User: How does this starting antibody Fv sit on its target, the UPF0178 protein lpl0088 from Legionella pneumophila?

Target: MTIWVDADACPKMIKDILFRAAIRTNTNLILVANSYLTYPNSPFIRSILVEKGYDRADHYITSHMKAKDLVITADIPLAAEVIVKQGLAMSPRGELFTANNIKQRLTLRDINEQLRSAGERTGGPSALSAKEKTSFANALDRWLAKNK

Starting design: VH: QVQLLESGGKLVKPGGSLRLSCAASGFTFSKYEMIWIRQAPGKGLEWISYINFIDGKAIYADSLMGRFTISRDNAKNSLYLQMNSLRTEDTAVYYCARIAQYRVPGSGTAYAFDHWGQGTLVTVSS VL: DIVMTQSPLSLPVTPGEPASISCRSSQSLDDLPPPNDLEWYLQKPGQSPQLLIYLASNRFSGVPDRFSGSGSGTDFTLKISRVEAEDAGVYYCMQFNQGRATFGGGTKVEIK

Predicted complex (target, then binder):
């Protein structure tokens, strides 16, 4: 079982948690990016370089992931596709996406896009807090424990 | 400048124990994951074990049946292999090697064993 | 477990002539990230192995350009365009995944 990350979109603090967890548990971590990455010299952490462009990392992930793989993403359309492929999707803030909640998440995304199109200002996501970092670490540990 | 030097290989009777050492220099040992590989006389290469650099978690070849323990001391730049319940089929030259990351244009990264020690001979015989 | 099978087992070569060594994996390496992460090593007589090729086709630093690697999926090839006396030894392919390595059985190149 493998953890997939669009590394260009993933916060550094979350990547650091992922690096340590992958090495500690002998779990494959695949960083998909369009640019140079720095990460620990461990054979459990690998990078895949994709061309710059719209959704190139997402396409690589969905084309190569397998059932029960974990994908770290805040992109709701990607999370939905991961669930269709019988994987698990988790946000950098520690939220697990499920078949039950993904429709509600898509609806909230559409409402925010409508508000922006109408000239309304919606709040962007805040910087990650210590609580959110802990929430992510705990959620990751739960996934690792189930899939040993 | 990267150097790996194995030591401790000698003649041991079946059922005996032996500890191999691998001294590292010319690189930041504490940032590299390490492996042991062996080669029986006239035979090919056989991977034995792997150890990470963070907490020393290890992976072993199933053929060892839990008889060997890899360890490291980052302060001494040293890698170890403790071998117990030795058998005649454990007779081999034992190599340590480092695992290094390489960037591949257009692809990402790959890992390879870019430096190997000279090897140390372990002979298990009555 | 991925099994690596090399052929031929022994390859006598006249100096100046080409050599070709085959490595076949029991499972496709196209599914690995990065795809086709296969390495080649040379063990010269009386020496430890040395890295020649990584990720199927990339020459390691200091390796002469007469060495080339190619292949994908299950079939990989190491070619030496003009064999020199110093190229004698045993060539091994290897895959390394999830902290575990599997070597091919080796191909002994002998200079006639």
């Amino acid at each position: 079982m493998t953890i997939w990350v669009d590394a260009d979109a993933c916060p550094k603090m979350i990547k650091d948690i992922l690096f340590r967890a992958a090495i500690r548990t002998n779990t494959n971590l695949i960083l998909v990016a369009n640019s140079y990455l720095t990460y620990p010299n461990s054979p459990f952490i690998r990078s895949i370089l994709v061309e710059k462009g719209y959704d190139r990392a997402d396409h690589y992930i969905t084309s190569h992931m397998k059932a029960k793989d974990l994908v770290i993403t805040a992109d709701i359309p990607l999370a939905a596709e991961v669930i269709v492929k019988q994987g698990l999707a988790m946000s950098p803030r520690g939220e697990l996406f499920t078949a039950n909640n993904i429709k509600q998440r898509l609806t909230l995304r559409d409402i925010n896009e409508q508000l922006r199109s109408a000239g309304e200002r919606t709040g962007g996501p805040s910087a990650l807090s210590a609580k959110e970092k802990t929430s992510f670490a705990n959620a990751l540990d739960r996934w690792l424990a189930k899939n040993k | 400048q990267v150097q790996l030097l194995e030591s401790g290989g000698k003649l041991v009777k079946p059922g005996g124990s032996l500890r191999l050492s691998c001294a590292a220099s010319g690189f930041t040992f504490s940032k590299y994951e390490m492996i042991w590989i062996r080669q029986a006389p006239g035979k090919g290469l056989e991977w034995i074990s792997y150890i990470n650099f963070i907490d020393g978690k290890a992976i072993y070849a199933d053929s060892l049946m839990g008889r060997f323990t890899i360890s490291r001391d980052n302060a001494k730049n040293s890698l170890y292999l403790q071998m117990n319940s030795l058998r005649t089929e454990d007779t081999a030259v034992y190599y340590c090697a480092r695992i290094a990351q390489y960037r591949v244009p257009g692809s990402g990264t790959a890992y390879a064993f870019d430096h190997w020690g000279q090897g140390t001979l372990v002979t298990v015989s009555s | 477990d991925i099994v690596m099978t090399q052929s031929p087992l022994s390859l006598p070569v006249t100096p100046g002539e080409p050599a070709s060594i085959s490595c076949r994996s029991s499972q496709s390496l196209d599914d690995l990230p990065p795809p086709n992460d296969l390495e080649w090593y040379l063990q010269k007589p009386g020496q430890s192995p040395q890295l020649l090729i990584y990720l199927a086709s990339n020459r390691f630093s200091g390796v002469p350009d007469r060495f080339s690697g190619s292949g994908s999926g299950t079939d990989f090839t190491l070619k030496i365009s003009r064999v020199e006396a110093e190229d004698a030894g045993v060539y091994y392919c290897m895959q390394f995944n999830q902290g575990r390595a599997t070597f091919g059985g080796g191909t002994k190149v002998e200079i006639k």

Model: All structures and binding outcomes here come from computed models of the complex, not from measurements. Numbering is sequential along each chain; binder residues carry HC (heavy chain) or LC (light chain), and unmarked residues are the target's.

The interface centers on the target loop from Y39 to F44. HC E33, HC Y50, HC I99, HC Y111 and LC F96 surround P43. The second HC binding loop meets helix residue I23, HC T109 hydrogen-bonds to Y39 and strand residue S47, and LC D37 forms a salt bridge with R46.

User: Suppose the first step brings D to E at HC position 55 and T to N at HC 109. Would this be a poorer binder?

Model: Yes, it is predicted to be poorer, so the start remains the incumbent. HC E55 gains a salt bridge to R24, which the shorter aspartate only grazes. HC N109 still bonds to Y39 but loses threonine's backbone pairing with S47, and HC Y111 slips off N41. These losses may outweigh the new charge pair.

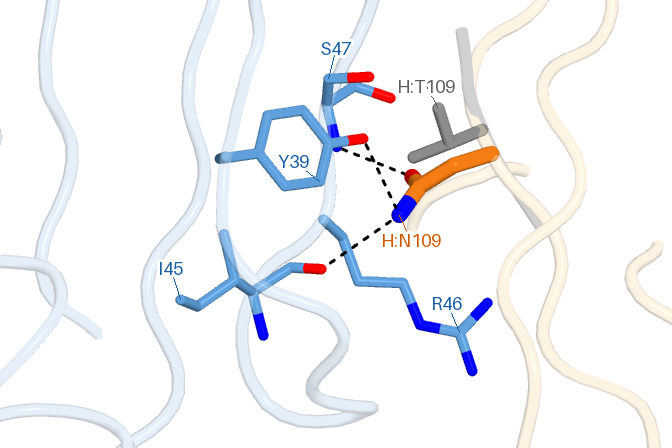
T to N at HC 109 beside Y39, I45, R46 and S47, with the old side chain gray, the new one orange and target residues blue. Each close-up shows one of several predicted models, with close polar atoms joined by dashes; a bond that most other predictions lack is treated as absent in the text.

User: For tighter binding, is it worth synthesizing T to S at HC 109, P to I at LC 33, D to F at LC 37 and Q to G at LC 98?

Model: No, predicted binding is far worse, with no reliable placement on the target. Phenylalanine cannot replace the LC D37 salt bridge, and glycine removes the side chain resting on N28 and F44. Either could contribute.

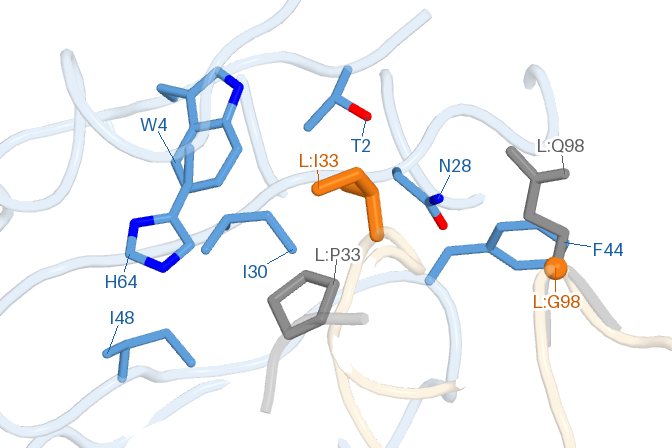
P to I at LC 33 and Q to G at LC 98, overlaid on the earlier pose near N28, I30, F44 and I48.

User: What is expected from E to G at HC 33, I to L at HC 99, Y to F at HC 111 and F to S at LC 96?

Model: Binding is expected to be severely impaired. The new arrangement is uncertain, but every replaced residue touches P43 in the incumbent, so this step plausibly dismantles the pocket around that proline.

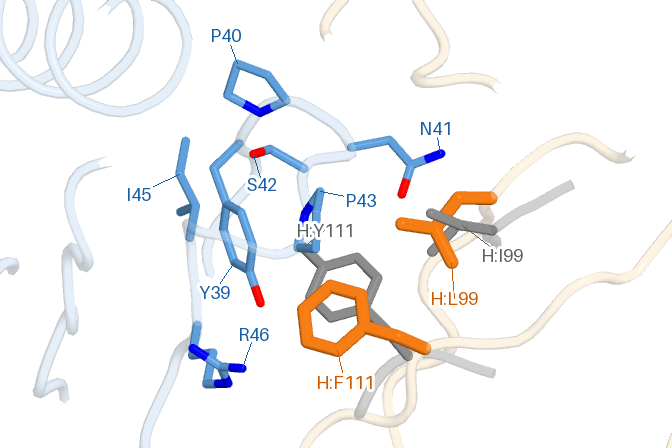
Y to F at HC 111 and I to L at HC 99, around N41, S42, P43 and R46.

User: Which way does affinity shift with Q to R at HC 101, L to E at LC 32, P to I at LC 33 and P to F at LC 35?

Model: Upward, by prediction, and this becomes the incumbent. HC R101 keeps glutamine's contact with Y39 and adds hydrogen bonds to the Y39 and P40 backbone, a good use of a long donor. LC E32 reaches K66, where leucine has no lasting partner. LC I33 keeps I30 and trades I48 for W4 and H64, whose rings suit a branched hydrocarbon. LC F35 only brushes R46. No single replacement can take the credit.

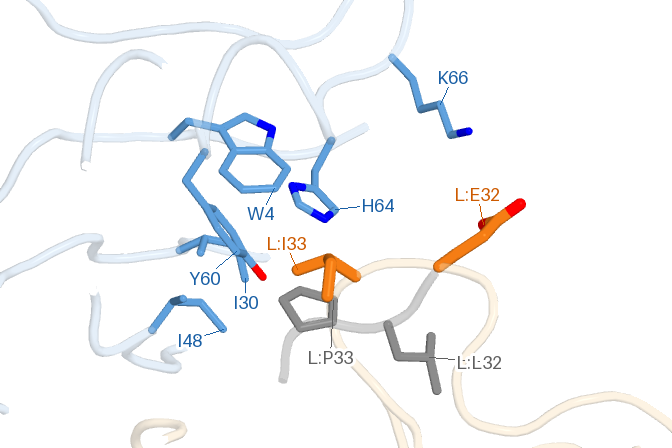
P to I at LC 33 and L to E at LC 32, near W4, I30, H64 and K66.

User: Assess whether F to Y at HC 53 with G to S at HC 106 damages binding.

Model: It does; modelled binding suffers. HC Y53 bonds to the N41 backbone but gives up phenylalanine's nonpolar contacts with I23 and P40. HC S106 loses glycine's faint touch on Y36 and L49. Either replacement could be responsible, and neither is kept.

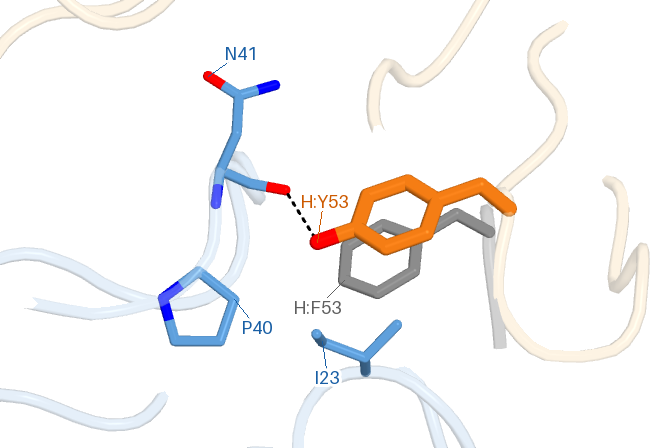
F to Y at HC 53, with I23, P40 and N41.

User: Suppose we have Y to H at HC 32, N to Q at HC 52, Y to F at HC 111 and P to G at LC 34. Is binding poorer?

Model: Yes, much poorer in the prediction, which finds no dependable pose. Phenylalanine lacks the hydroxyl that HC Y111 offers the S42 and I45 backbone. The other replacements alter residues touching N41, I23 and the patch around I30, so several causes are possible.

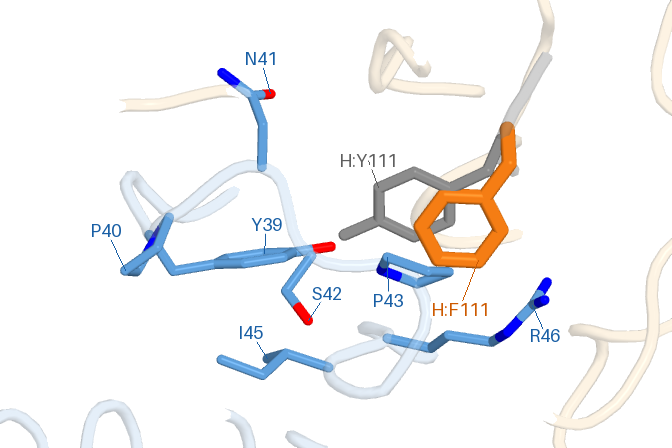
Y to F at HC 111, superimposed on the earlier pose beside S42, P43, I45 and R46.

User: Is K to Q at HC 57 with A to W at HC 110 worth making?

Model: No, it is predicted to bind far worse, and its placement is unresolved. In the incumbent, HC K57 lies against T25 and N26, while HC A110 just reaches R46. A bulky tryptophan next to HC Y111 might crowd the center of the interface.

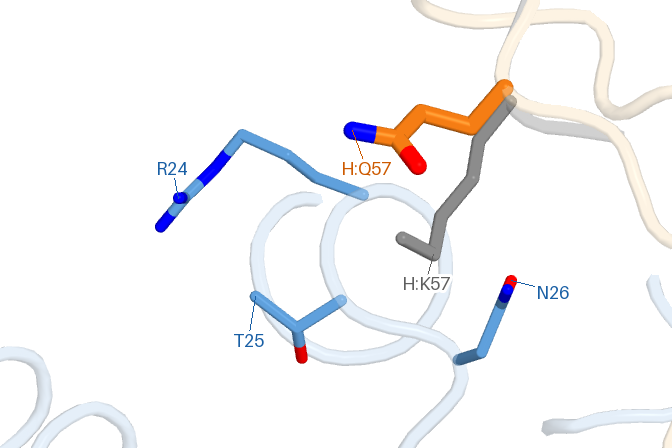
K to Q at HC 57, near R24, T25 and N26.

User: Report the expected outcome of R to V at HC 101 and I to Y at LC 33.

Model: Binding is expected to fall far below the incumbent's, with no trustworthy complex. Valine cannot supply arginine's side-chain hydrogen bonds to Y39 and P40, and tyrosine may be too large for isoleucine's place among W4, I30 and H64.

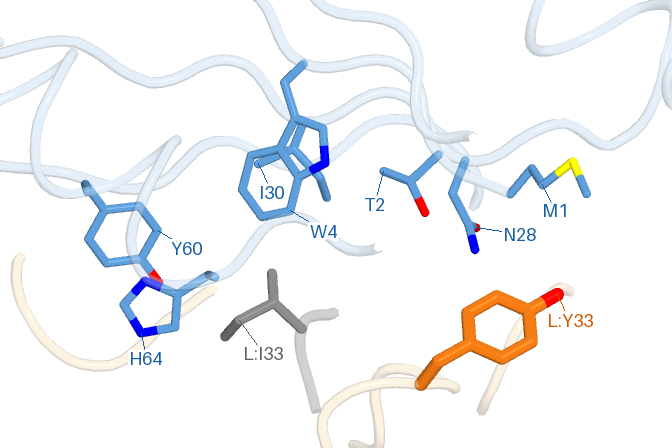
I to Y at LC 33, placed on the earlier pose near W4, I30, Y60 and H64.

User: Predict the affinity shift for F to Y at HC 53, D to N at HC 55 and T to V at HC 109.

Model: Predicted affinity rises, and all three carry forward. HC Y53 bonds to the N41 backbone, this time keeping I23. HC N55 turns a marginal contact with R24 into close packing and a hydrogen bond to its backbone. HC V109 gives up threonine's bonds to Y39 and S47 and leans on R46, so those bonds appear dispensable. Since HC Y53 also features in a losing step, its value may depend on the accompanying replacements.

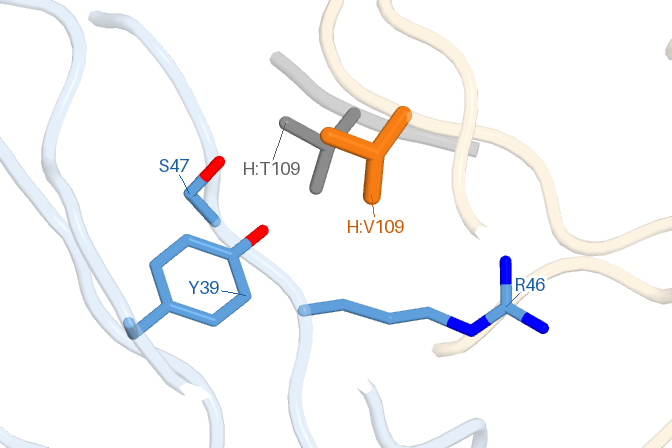
T to V at HC 109, with Y39, R46 and S47.

User: Does binding suffer with G to S at HC 56, R to K at HC 103, E to T at LC 32 and F to M at LC 96?

Model: It does, badly, in the prediction, and no clear pose emerges. Threonine cannot maintain the salt bridge LC E32 now makes with K66, and methionine removes an aromatic ring from P43. Lysine might also disturb the bond from HC R103 to the L37 backbone.

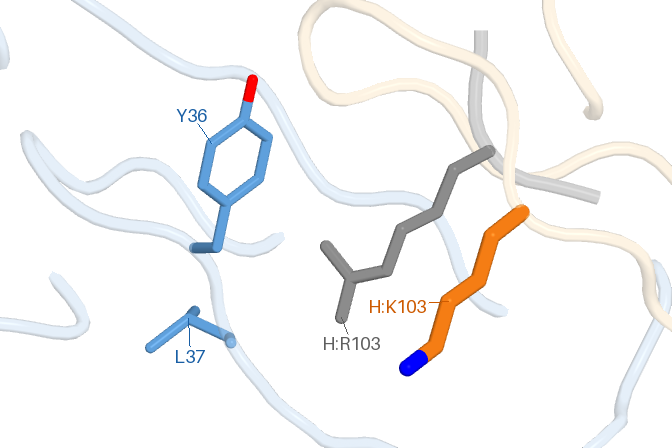
R to K at HC 103, beside Y36 and L37.

User: Would S to I at HC 107, E to N at LC 32, F to Y at LC 35 and D to G at LC 37 make a poorer binder?

Model: Yes, a far poorer one by prediction, without a settled position on the target. HC S107 and LC F35 make only glancing contacts in the incumbent, so removing the acidic partners of K66 and R46 seems the likelier cause.

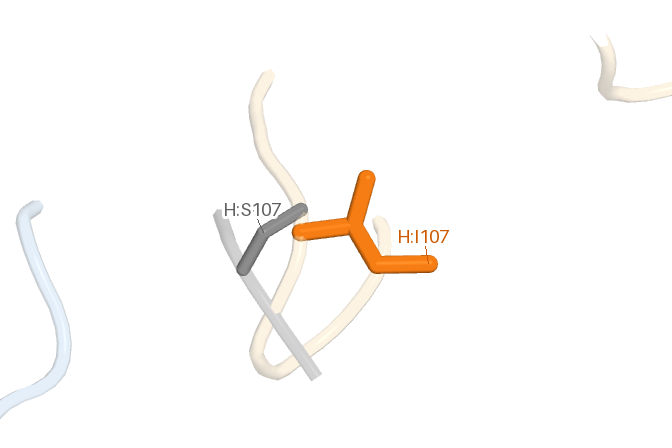
S to I at HC 107, overlaid on the earlier pose, with no target residue near enough to draw.

User: Is Y to V at HC 102 with R to S at HC 103 worth synthesizing?

Model: Yes, likely so: predicted binding improves, making this the incumbent. HC 102 has no stable target contact before or after, and HC S103 loses arginine's bond to the L37 backbone. The HC V109 backbone gains a hydrogen bond to R46, but the contacts do not clearly explain the improvement.

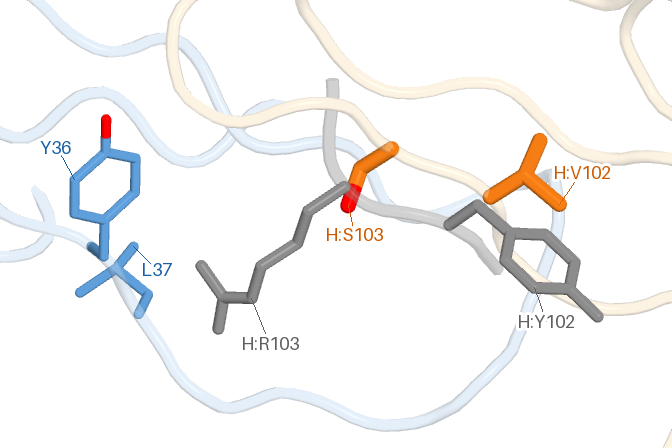
R to S at HC 103 and Y to V at HC 102, with Y36 and L37.

User: How should Y to R at HC 50 with V to Y at HC 109 compare with the incumbent?

Model: Computed binding is impaired. HC R50 bonds to N26 but abandons tyrosine's contacts with P43 and F44, a nonpolar surface that probably prefers a ring. HC Y109 rests against Y39 and loses the backbone bond to R46, while the bonds from HC E33 and HC I99 to N41 disappear.

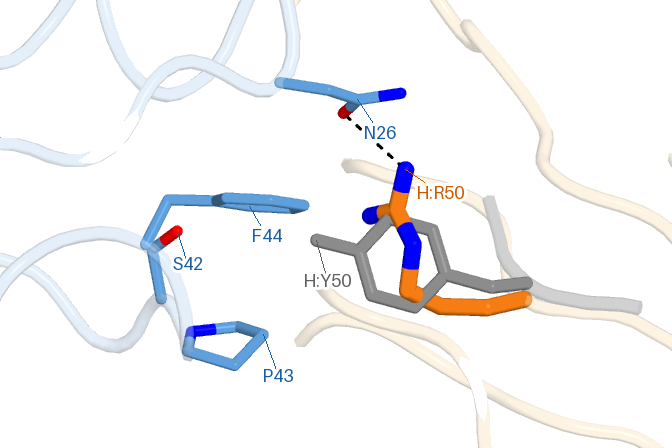
Y to R at HC 50, near N26, S42, P43 and F44.

User: Where does affinity go with Y to L at HC 53, N to S at HC 55, I to P at HC 99 and E to P at LC 32?

Model: Sharply downward in the model. HC L53 leaves I23, and HC S55 loses the bond to R24. HC P99 loses both N41 and P43, consistent with proline having no backbone NH to donate. LC P32 finds W4, Y60 and H64 but forfeits the K66 salt bridge.

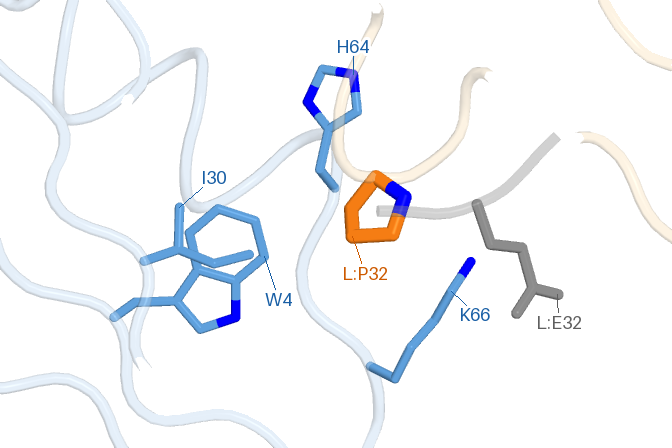
E to P at LC 32, with W4, I30, H64 and K66.

User: Assess whether K to N at HC 31, Y to H at HC 53, E to Q at LC 32 and D to W at LC 37 harm binding.

Model: They do; predicted binding suffers greatly, and the geometry is uncertain. The charges facing K66 and R46 are again removed, which may explain the drop, and histidine is a more polar neighbor for I23.

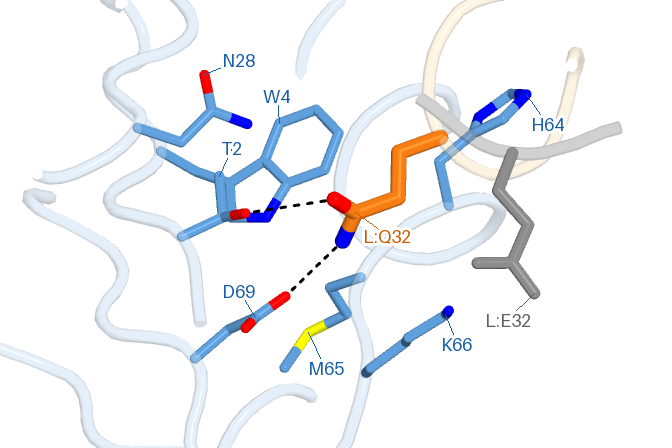
E to Q at LC 32, near W4, H64, K66 and D69.

User: Suppose Y to S at HC 32, N to F at HC 52 and Y to N at HC 111 are present. Is the binder poorer?

Model: Yes, it is predicted to be much poorer, with no convincing pose. Small polar residues probably cannot cover N41 through P43 as the tyrosines do, and phenylalanine cannot reproduce the hydrogen bond from HC N52 to the I23 backbone.

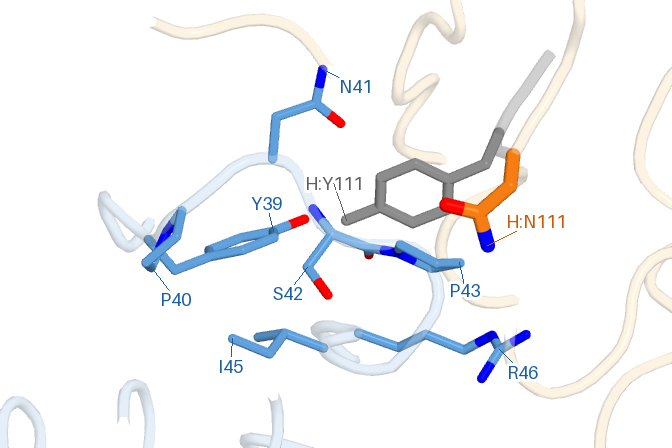
Y to N at HC 111, beside N41, S42, P43, I45 and R46.

User: Is K to N at HC 57 with Q to R at LC 98 worth making for tighter binding?

Model: No, it is expected to bind worse, so the incumbent stays. HC N57 exchanges contact with T25 and N26 for a bond to the R24 backbone. LC R98 only skims N28 and F44, whereas glutamine fits against both and hydrogen-bonds to N28. The salt bridge from LC E32 to K66 is also lost.

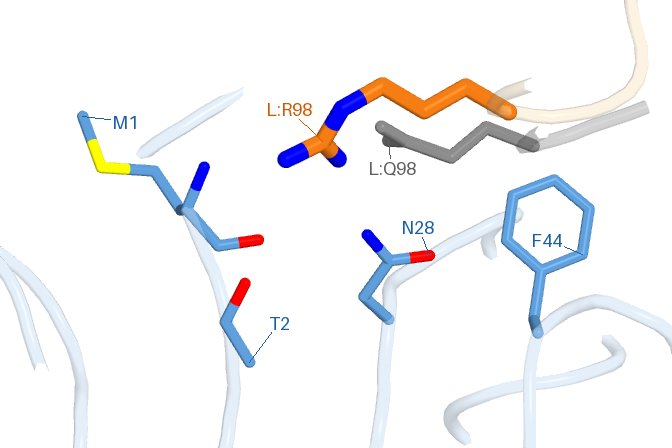
Q to R at LC 98, with M1, T2, N28 and F44.

User: Which design is best overall, and what does this target want from a binder?

Model: The design from step 12, which also carries the replacements of steps 4 and 9, is predicted to bind far better than the start.

Final design: VH: QVQLLESGGKLVKPGGSLRLSCAASGFTFSKYEMIWIRQAPGKGLEWISYINYINGKAIYADSLMGRFTISRDNAKNSLYLQMNSLRTEDTAVYYCARIARVSVPGSGVAYAFDHWGQGTLVTVSS VL: DIVMTQSPLSLPVTPGEPASISCRSSQSLDDEIPFNDLEWYLQKPGQSPQLLIYLASNRFSGVPDRFSGSGSGTDFTLKISRVEAEDAGVYYCMQFNQGRATFGGGTKVEIK

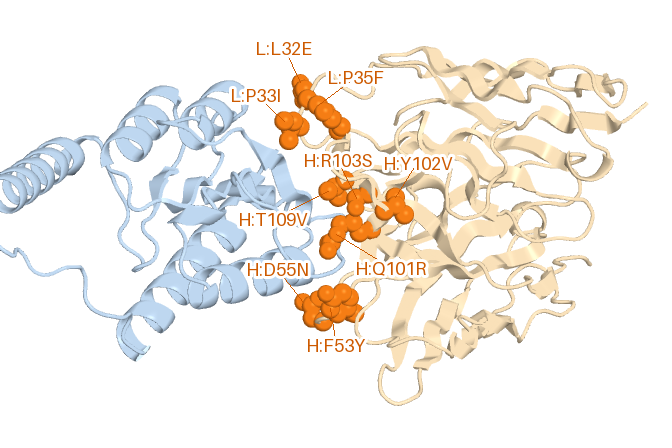
The whole final complex, with the target pale blue, the binder pale orange and side chains that differ from the start as orange spheres.

Every step combines replacements, so individual preferences are inferences. The predictions favor an aromatic and aliphatic pocket around P43, built from HC Y50, HC I99, HC Y111 and LC F96. They also favor hydrogen bonds along that loop from HC E33, HC R101 and the HC Y111 hydroxyl, with HC Y32 against N41.

At the helix, they favor HC Y53 and HC I54 against I23, with the small amides HC N52 and HC N55 bonding to the target backbone. Across the interface, they favor acidic LC E32 and LC D37 opposite K66 and R46, branched LC I33 against W4 and I30, and neutral LC Q98 at N28 and F44. Valine is accepted at HC 109, as are smaller residues at HC 102 and HC 103.

They disfavor combinations that strip rings from the P43 pocket, remove the HC Y111 hydroxyl, neutralize those LC acids, or put large aromatics at HC 109, HC 110 or LC 33.